Mutations in a nanobody modelled against a Dethiosulfovibrio polymerase/histidinol phosphatase N-terminal domain-containing protein

The starting design is a 120-residue nanobody that sits against helices and adjoining loops of this Dethiosulfovibrio protein, using all three CDRs and some framework. All structures here are predictions, and the binding outcomes are computed from their interfaces rather than measured.

Target sequence: MIIDTHLHTMEGSDDSHLPLERAVARAKELGMDGLCITDHDTLKLAPMAQELTDRYGFLILVGVEILTYQGDLLVYGVDSIPSHKMHAPELARLVREMGGVSAAAHPFRDNGRGMGDVMRLCPFMDGAEIFNGSTKPHHNRQAVDMAEELSLATLGGSDSHWEDRLGLFATRFDGPIRSMGDLVQAIRDRATSPVTYDSKSGLWVSPEIPSREIPMREAIA

Starting nanobody: QVQLQESGGGLVQPGGSLRLSCAASGSIFGIVVLGWYRQDPGKGRELVALISTRLTILYAGSVKGRFTISRDNAKNTVYLEMSSLKPEDTAVYYCNAETRRTTRDDADFWGQGTQVTVSS

Here is the predicted structure of the unmutated complex.
Amino acid sequence: MIIDTHLHTMEGSDDSHLPLERAVARAKELGMDGLCITDHDTLKLAPMAQELTDRYGFLILVGVEILTYQGDLLVYGVDSIPSHKMHAPELARLVREMGGVSAAAHPFRDNGRGMGDVMRLCPFMDGAEIFNGSTKPHHNRQAVDMAEELSLATLGGSDSHWEDRLGLFATRFDGPIRSMGDLVQAIRDRATSPVTYDSKSGLWVSPEIPSREIPMREAIA
Amino acid sequence: QVQLQESGGGLVQPGGSLRLSCAASGSIFGIVVLGWYRQDPGKGRELVALISTRLTILYAGSVKGRFTISRDNAKNTVYLEMSSLKPEDTAVYYCNAETRRTTRDDADFWGQGTQVTVSS
Repeated sequence: MIIDTHLHTMEGSDDSHLPLERAVARAKELGMDGLCITDHDTLKLAPMAQELTDRYGFLILVGVEILTYQGDLLVYGVDSIPSHKMHAPELARLVREMGGVSAAAHPFRDNGRGMGDVMRLCPFMDGAEIFNGSTKPHHNRQAVDMAEELSLATLGGSDSHWEDRLGLFATRFDGPIRSMGDLVQAIRDRATSPVTYDSKSGLWVSPEIPSREIPMREAIA
Repeated sequence: QVQLQESGGGLVQPGGSLRLSCAASGSIFGIVVLGWYRQDPGKGRELVALISTRLTILYAGSVKGRFTISRDNAKNTVYLEMSSLKPEDTAVYYCNAETRRTTRDDADFWGQGTQVTVSS
């Protein structure tokens, strides 16, 4: 199943220009199987997830993107958000204790919100978003390398604040996802992989792994 | 089973220095993060500093620039060099070890704590 695990809605995020209805319409056009909303520091849509799923005839799950002192953490499967800003290692532990899962959002993005090497300090964190639609390719490569080092579940997310970003990346789940509980379990089991929409074939495919930038002294031999 | 033994606490005047040590023993091969937390009476534990096996370091904002965390992998020991101590640093300091999350056994381990008191 193909689900975008990182997007922002106009309903929940002040910086989003993407109404949920438009996100759903676009996701259906792209052949996605669901959306997992991750609005900034809010779970306000979570009580409506089943109603929205029924209304659109399309799986709507609700997680959250929480700002920590070290950067953004994607959080799935919790009922509440801390009342104060936390350090990323502490938040990842709390999420685990609450029965949820967490993943580093765009961990090497150069906007001050990627936690970077702090991922090594988060043994209770379950995953990493190794392909993020707002992250430069070589920074996504750093996330690929770190997730491999730490044996993390790997996610893809569009980070959409506008409709045209849907399709850049999403997460493929190996089994059926019908609830937040299923998504949480799949991440714990590492039953995930990032995917991208290939407009030429009309299919979701594995993204090409970006090269590391390497200084070239000569062109070829 | 991991056992953690702290030492080096004590009474010091403002502006003084202390060095805390924490030796890890037992099933230590799975430890990936060592660190220090502190606790005031009636409050929860506060993160002070963390260090990974790859020497990635994090400090709480209140201690950054004054405290230095390090580890000696050969001795399985983590240190906290505390300088420019303030009365606000008065607390019980706890060593913490966190193990690799490759099994269902999510394990973190705590020492018994060592008292640090900063008073004039």

Numbering is sequential along each chain and follows no antibody scheme. Nanobody V32 and V33 in CDR1, and L50 and L58 in CDR2, cover a nonpolar patch formed by target P89, L121 and P123. CDR2 also meets target R120 and E149, while acidic CDR3 residues pair with target R93 and R96. Mutations are always in the nanobody, and each mutant is compared with the parent sequence, the best design up to that point.

The first mutant combines V32A, S52F and T99L. V32 rests on target P123, which T99 only grazes, and S52 lies against target R120. The modelled interface deteriorates sharply. No reliable pose emerges, so the new contacts are unknown. Phenylalanine may crowd R120, or alanine may leave P123 poorly covered, but the three effects cannot be separated.

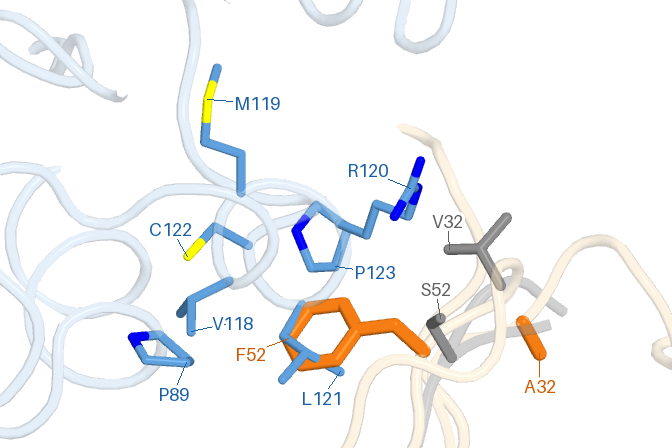
S52F and V32A overlaid on the parent pose near target R120, L121 and P123, with old side chains gray, new ones orange and target residues blue. Throughout, dashed lines are the polar contacts of just the one model drawn; only those that persist from model to model count as bonds in the text.

S52N alone changes the CDR2 serine beside target R120. It is predicted to be strongly deleterious, and the nanobody can no longer be placed with confidence. Asparagine is polar like serine and only modestly larger, which suggests that there is very little room here.

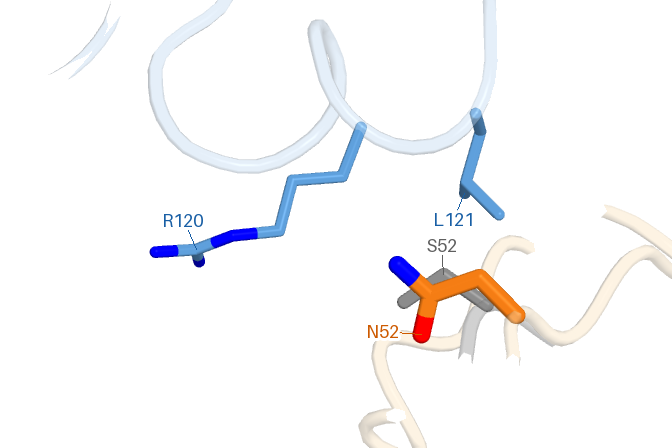
S52N beside target R120 and L121.

D106V replaces a CDR3 aspartate that forms a salt bridge with target R96 and touches F124. The modelled interface improves greatly. Valine lies against both target residues. Elsewhere, nanobody Y37 reaches target E90, and nanobody R100 hydrogen-bonds to the P123 backbone, although it also approaches the like-charged R190. A nonpolar group probably suits the F124 ring and the aliphatic stem of R96 better than a carboxylate, which is costly to strip of water. D106V is carried forward.

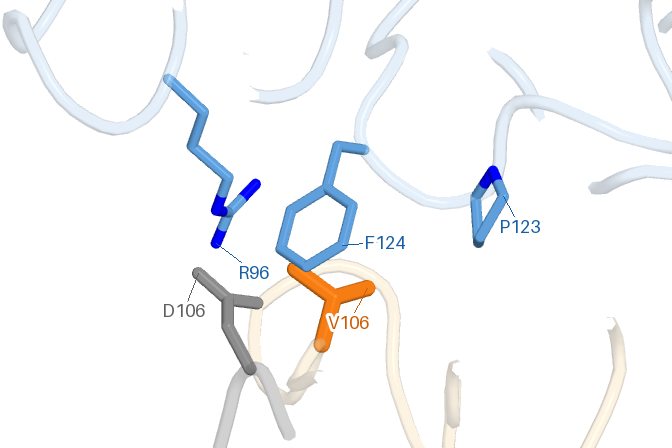
D106V with target R96, P123 and F124.

R54Y, N96G and A107L are introduced together. R54 forms a salt bridge with target E149 and lies against R120 despite their shared charge; nanobody N96 and A107 only brush target R93 and F124, respectively. The combination is predicted to be highly deleterious and yields no dependable pose. Loss of the salt bridge is one plausible cause, though glycine could also loosen the base of CDR3.

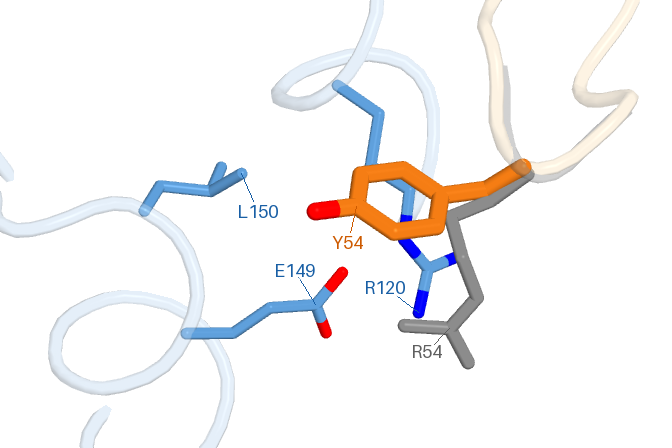
R54Y overlaid on the parent pose, near target R120, E149 and L150.

T103D alters a CDR3 threonine that touches target R190. The prediction is neutral, and the parent sequence stays. Aspartate keeps the contact without forming a salt bridge, while nanobody I31 gains target L150 and V32 loses P123. Placing an acid near an arginine does not guarantee a productive pairing.

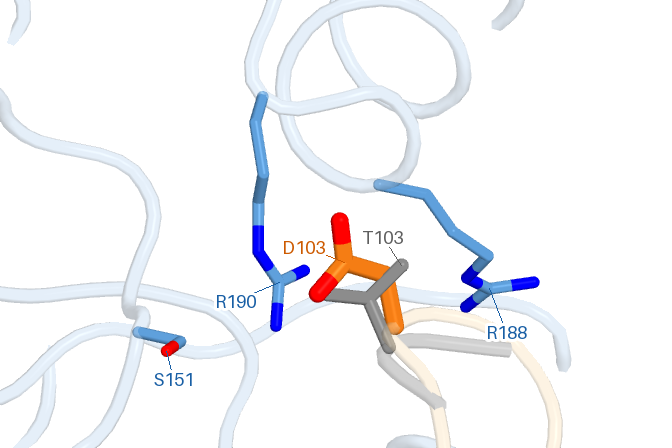
T103D near target S151, R188 and R190.

T99I changes a CDR3 residue that has no persistent target contact in the parent sequence. The modelled interface is essentially unchanged, and the mutation is not kept. Isoleucine is likewise out of steady contact, so its extra nonpolar surface probably goes unused. Nanobody V106 gains target P123, but Y37 loses E90.

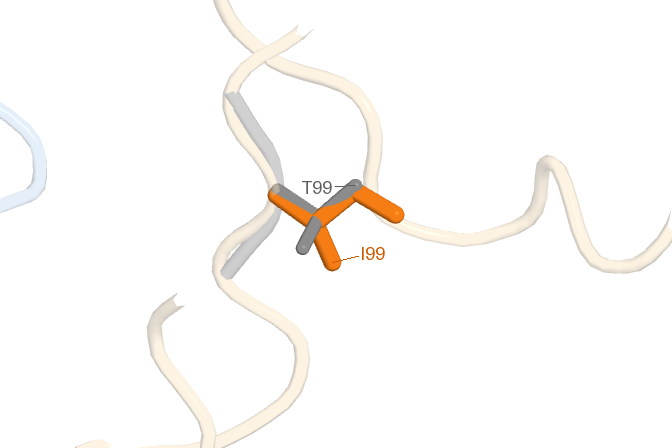
T99I, with no target residue close enough to be drawn.

T103P substitutes proline for the threonine against target R190. This is predicted to be neutral and is not adopted. Proline retains the R190 contact and its backbone hydrogen-bonds to target R96, while the bond from nanobody R100 to the P123 backbone disappears. These changes may offset each other. With three dissimilar residues performing alike, position 103 appears permissive.

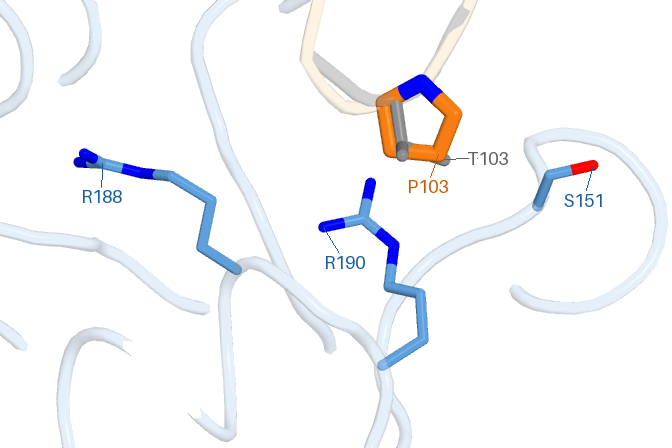
T103P near target S151, R188 and R190.

Y59R replaces a CDR2 tyrosine that makes no lasting contact with the target. The modelled interface neither improves nor deteriorates appreciably, so Y59 remains. Arginine finds no steady partner either, which probably explains why so large a chemical change matters so little.

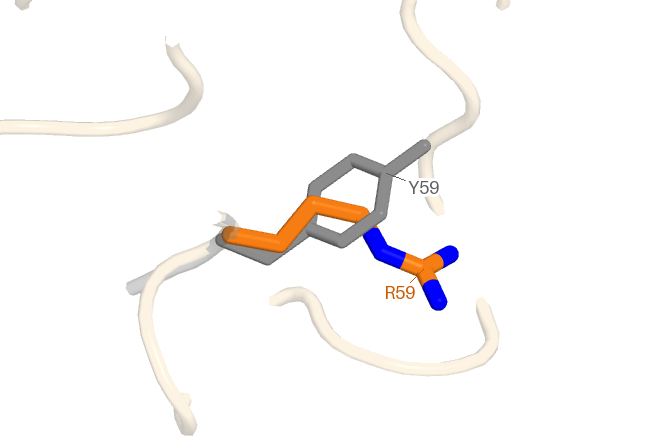
Y59R, with no target residue near enough to appear.

L58Q changes the neighbouring leucine, which spans target Q70, P89 and L121. The mutation is predicted to be deleterious. Glutamine keeps only the Q70 contact. Its polar amide is presumably a poor match for the proline ring and leucine side chain that L58 covers.

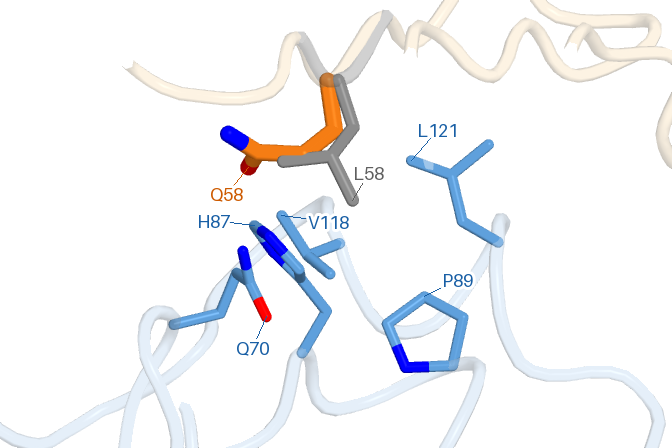
L58Q among target Q70, H87, P89 and L121.

L50D puts an aspartate in place of another CDR2 leucine that lies against target P89 and L121. Here the modelled interface deteriorates severely, leaving no trustworthy pose. The likely reason is that a short, charged side chain gives up nonpolar contact and faces a patch that cannot compensate its charge.

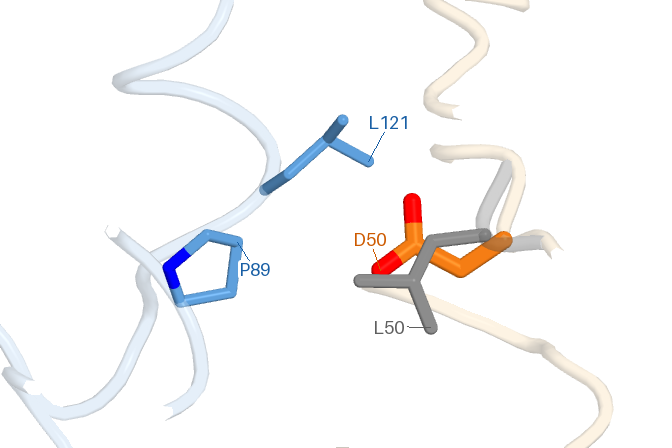
L50D overlaid on the parent pose, beside target P89 and L121.

R100K, R104K and A107R change CDR3 together. R100 touches target P123 and hydrogen-bonds to its backbone, close to R190. R104 forms a salt bridge with target D189 and a backbone hydrogen bond to R96, and A107 skims F124. The set is predicted to be beneficial. K100 stays against P123 and near R190 but now hydrogen-bonds to the backbone of target L150. K104 keeps both interactions and also nestles against D189, R107 remains marginal, and nanobody V106 gains P123. The slimmer lysines may let the loop settle more closely, though no single mutation can be credited. All three enter the parent sequence.

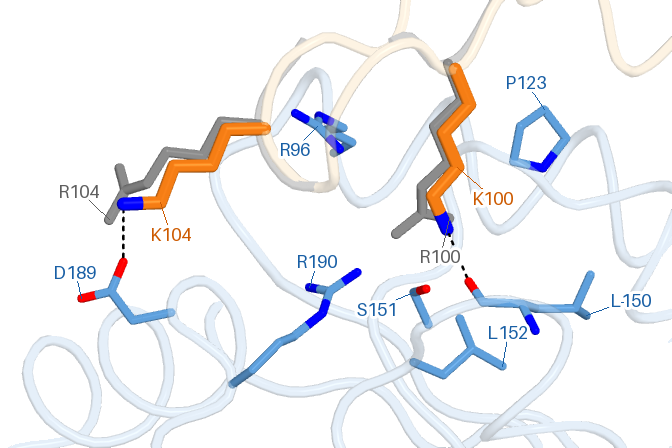
R100K and R104K with target R96, P123, L150, D189 and R190.

L50Q, K100R and V106L are then combined. L50 covers target P89 and L121, K100 touches P123 and bonds to the L150 backbone, and V106 contacts R96, P123 and F124. A large deterioration of the modelled interface follows, with no credible placement of the nanobody. Arginine at 100 was compatible with earlier poses, so suspicion falls more on the other two mutations. A polar residue at 50 would echo L50D, but leucine may also fit poorly at 106.

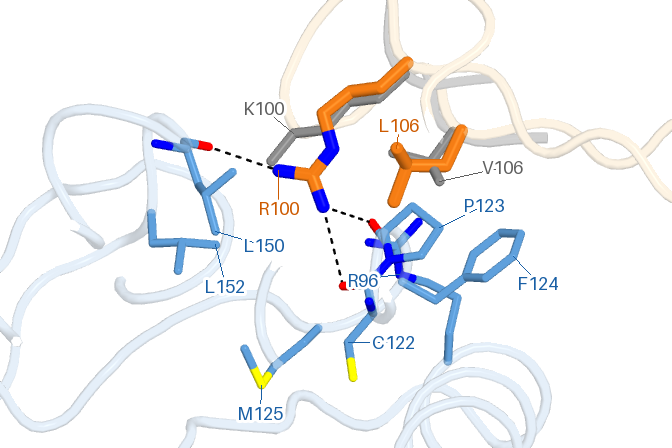
K100R and V106L near target R96, P123, F124 and L150.

I28S exchanges a CDR1 isoleucine that has no stable target contact. The predicted effect is neutral, and the parent sequence is retained. Serine makes no steady contact either. The backbone hydrogen bond from nanobody K104 to target R96 is lost, a change that the local contacts do not explain.

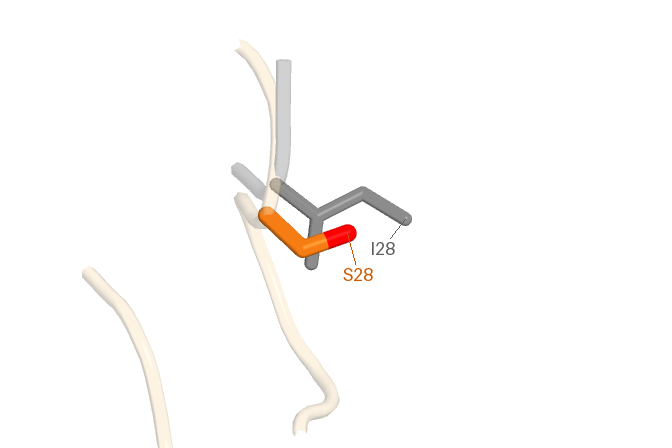
I28S, with no target residue within drawing range.

S52W, R54W and V106W place tryptophan at three interface positions. S52 abuts target R120, R54 touches R120 and pairs with E149, and V106 rests on R96, P123 and F124. The mutant is predicted to be strongly deleterious, and its pose is unresolved. Crowding at 52 would agree with S52N, but the lost salt bridge and the bulk at 106 may contribute too.

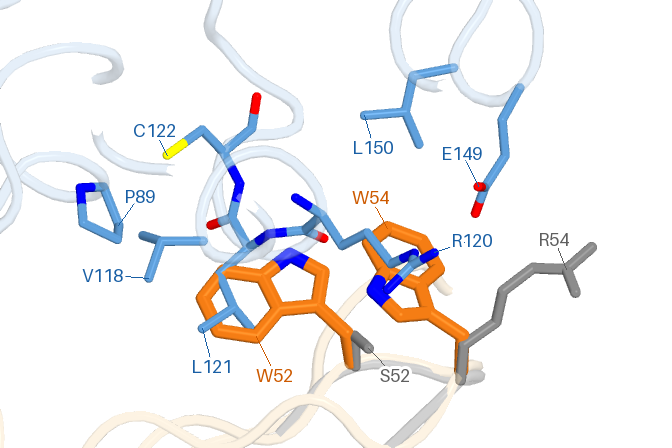
R54W and S52W overlaid on the parent pose, near target R120, L121 and E149.

The best design overall carries D106V, R100K, R104K and A107R, all in CDR3. Its interface is modelled with confidence and is predicted to be far better than that of the starting design.

Final nanobody: QVQLQESGGGLVQPGGSLRLSCAASGSIFGIVVLGWYRQDPGKGRELVALISTRLTILYAGSVKGRFTISRDNAKNTVYLEMSSLKPEDTAVYYCNAETKRTTKDVRDFWGQGTQVTVSS

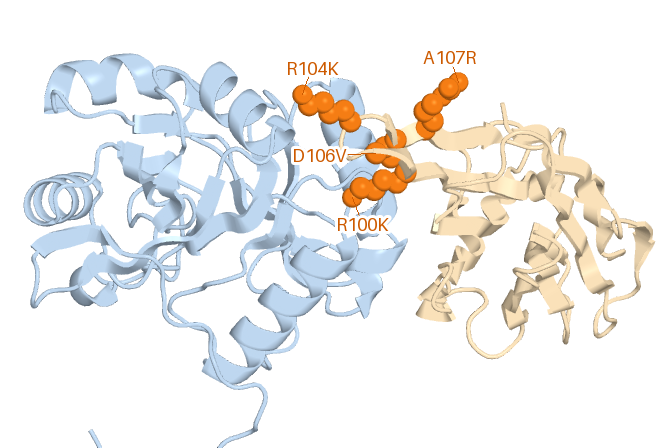
The whole final complex, with the target pale blue, the nanobody pale orange and side chains that differ from the start as orange spheres.

For this target, the predictions favor nonpolar cover over P89, L121, P123 and F124, supplied by nanobody L50, L58, V32, V33 and V106. The clearest gain comes from valine at 106, even at the cost of a salt bridge. Around this core, the favored design keeps a small serine at 52 and a hydrogen-bonding T56 against target R120. It pairs nanobody R54 with target E149, K104 with D189, and both E98 and D108 with R93, while K100 reaches the L150 backbone. Most of these polar contacts are not tested individually, and the lysines are supported only as a set with R107.

The predictions argue against polar or charged replacements at 50 and 58 and against enlarging 52. Aromatics at 54 and larger residues at 106 warrant caution, though they appear only in combinations. The single mutations tried at 28, 59, 99 and 103 make little predicted difference.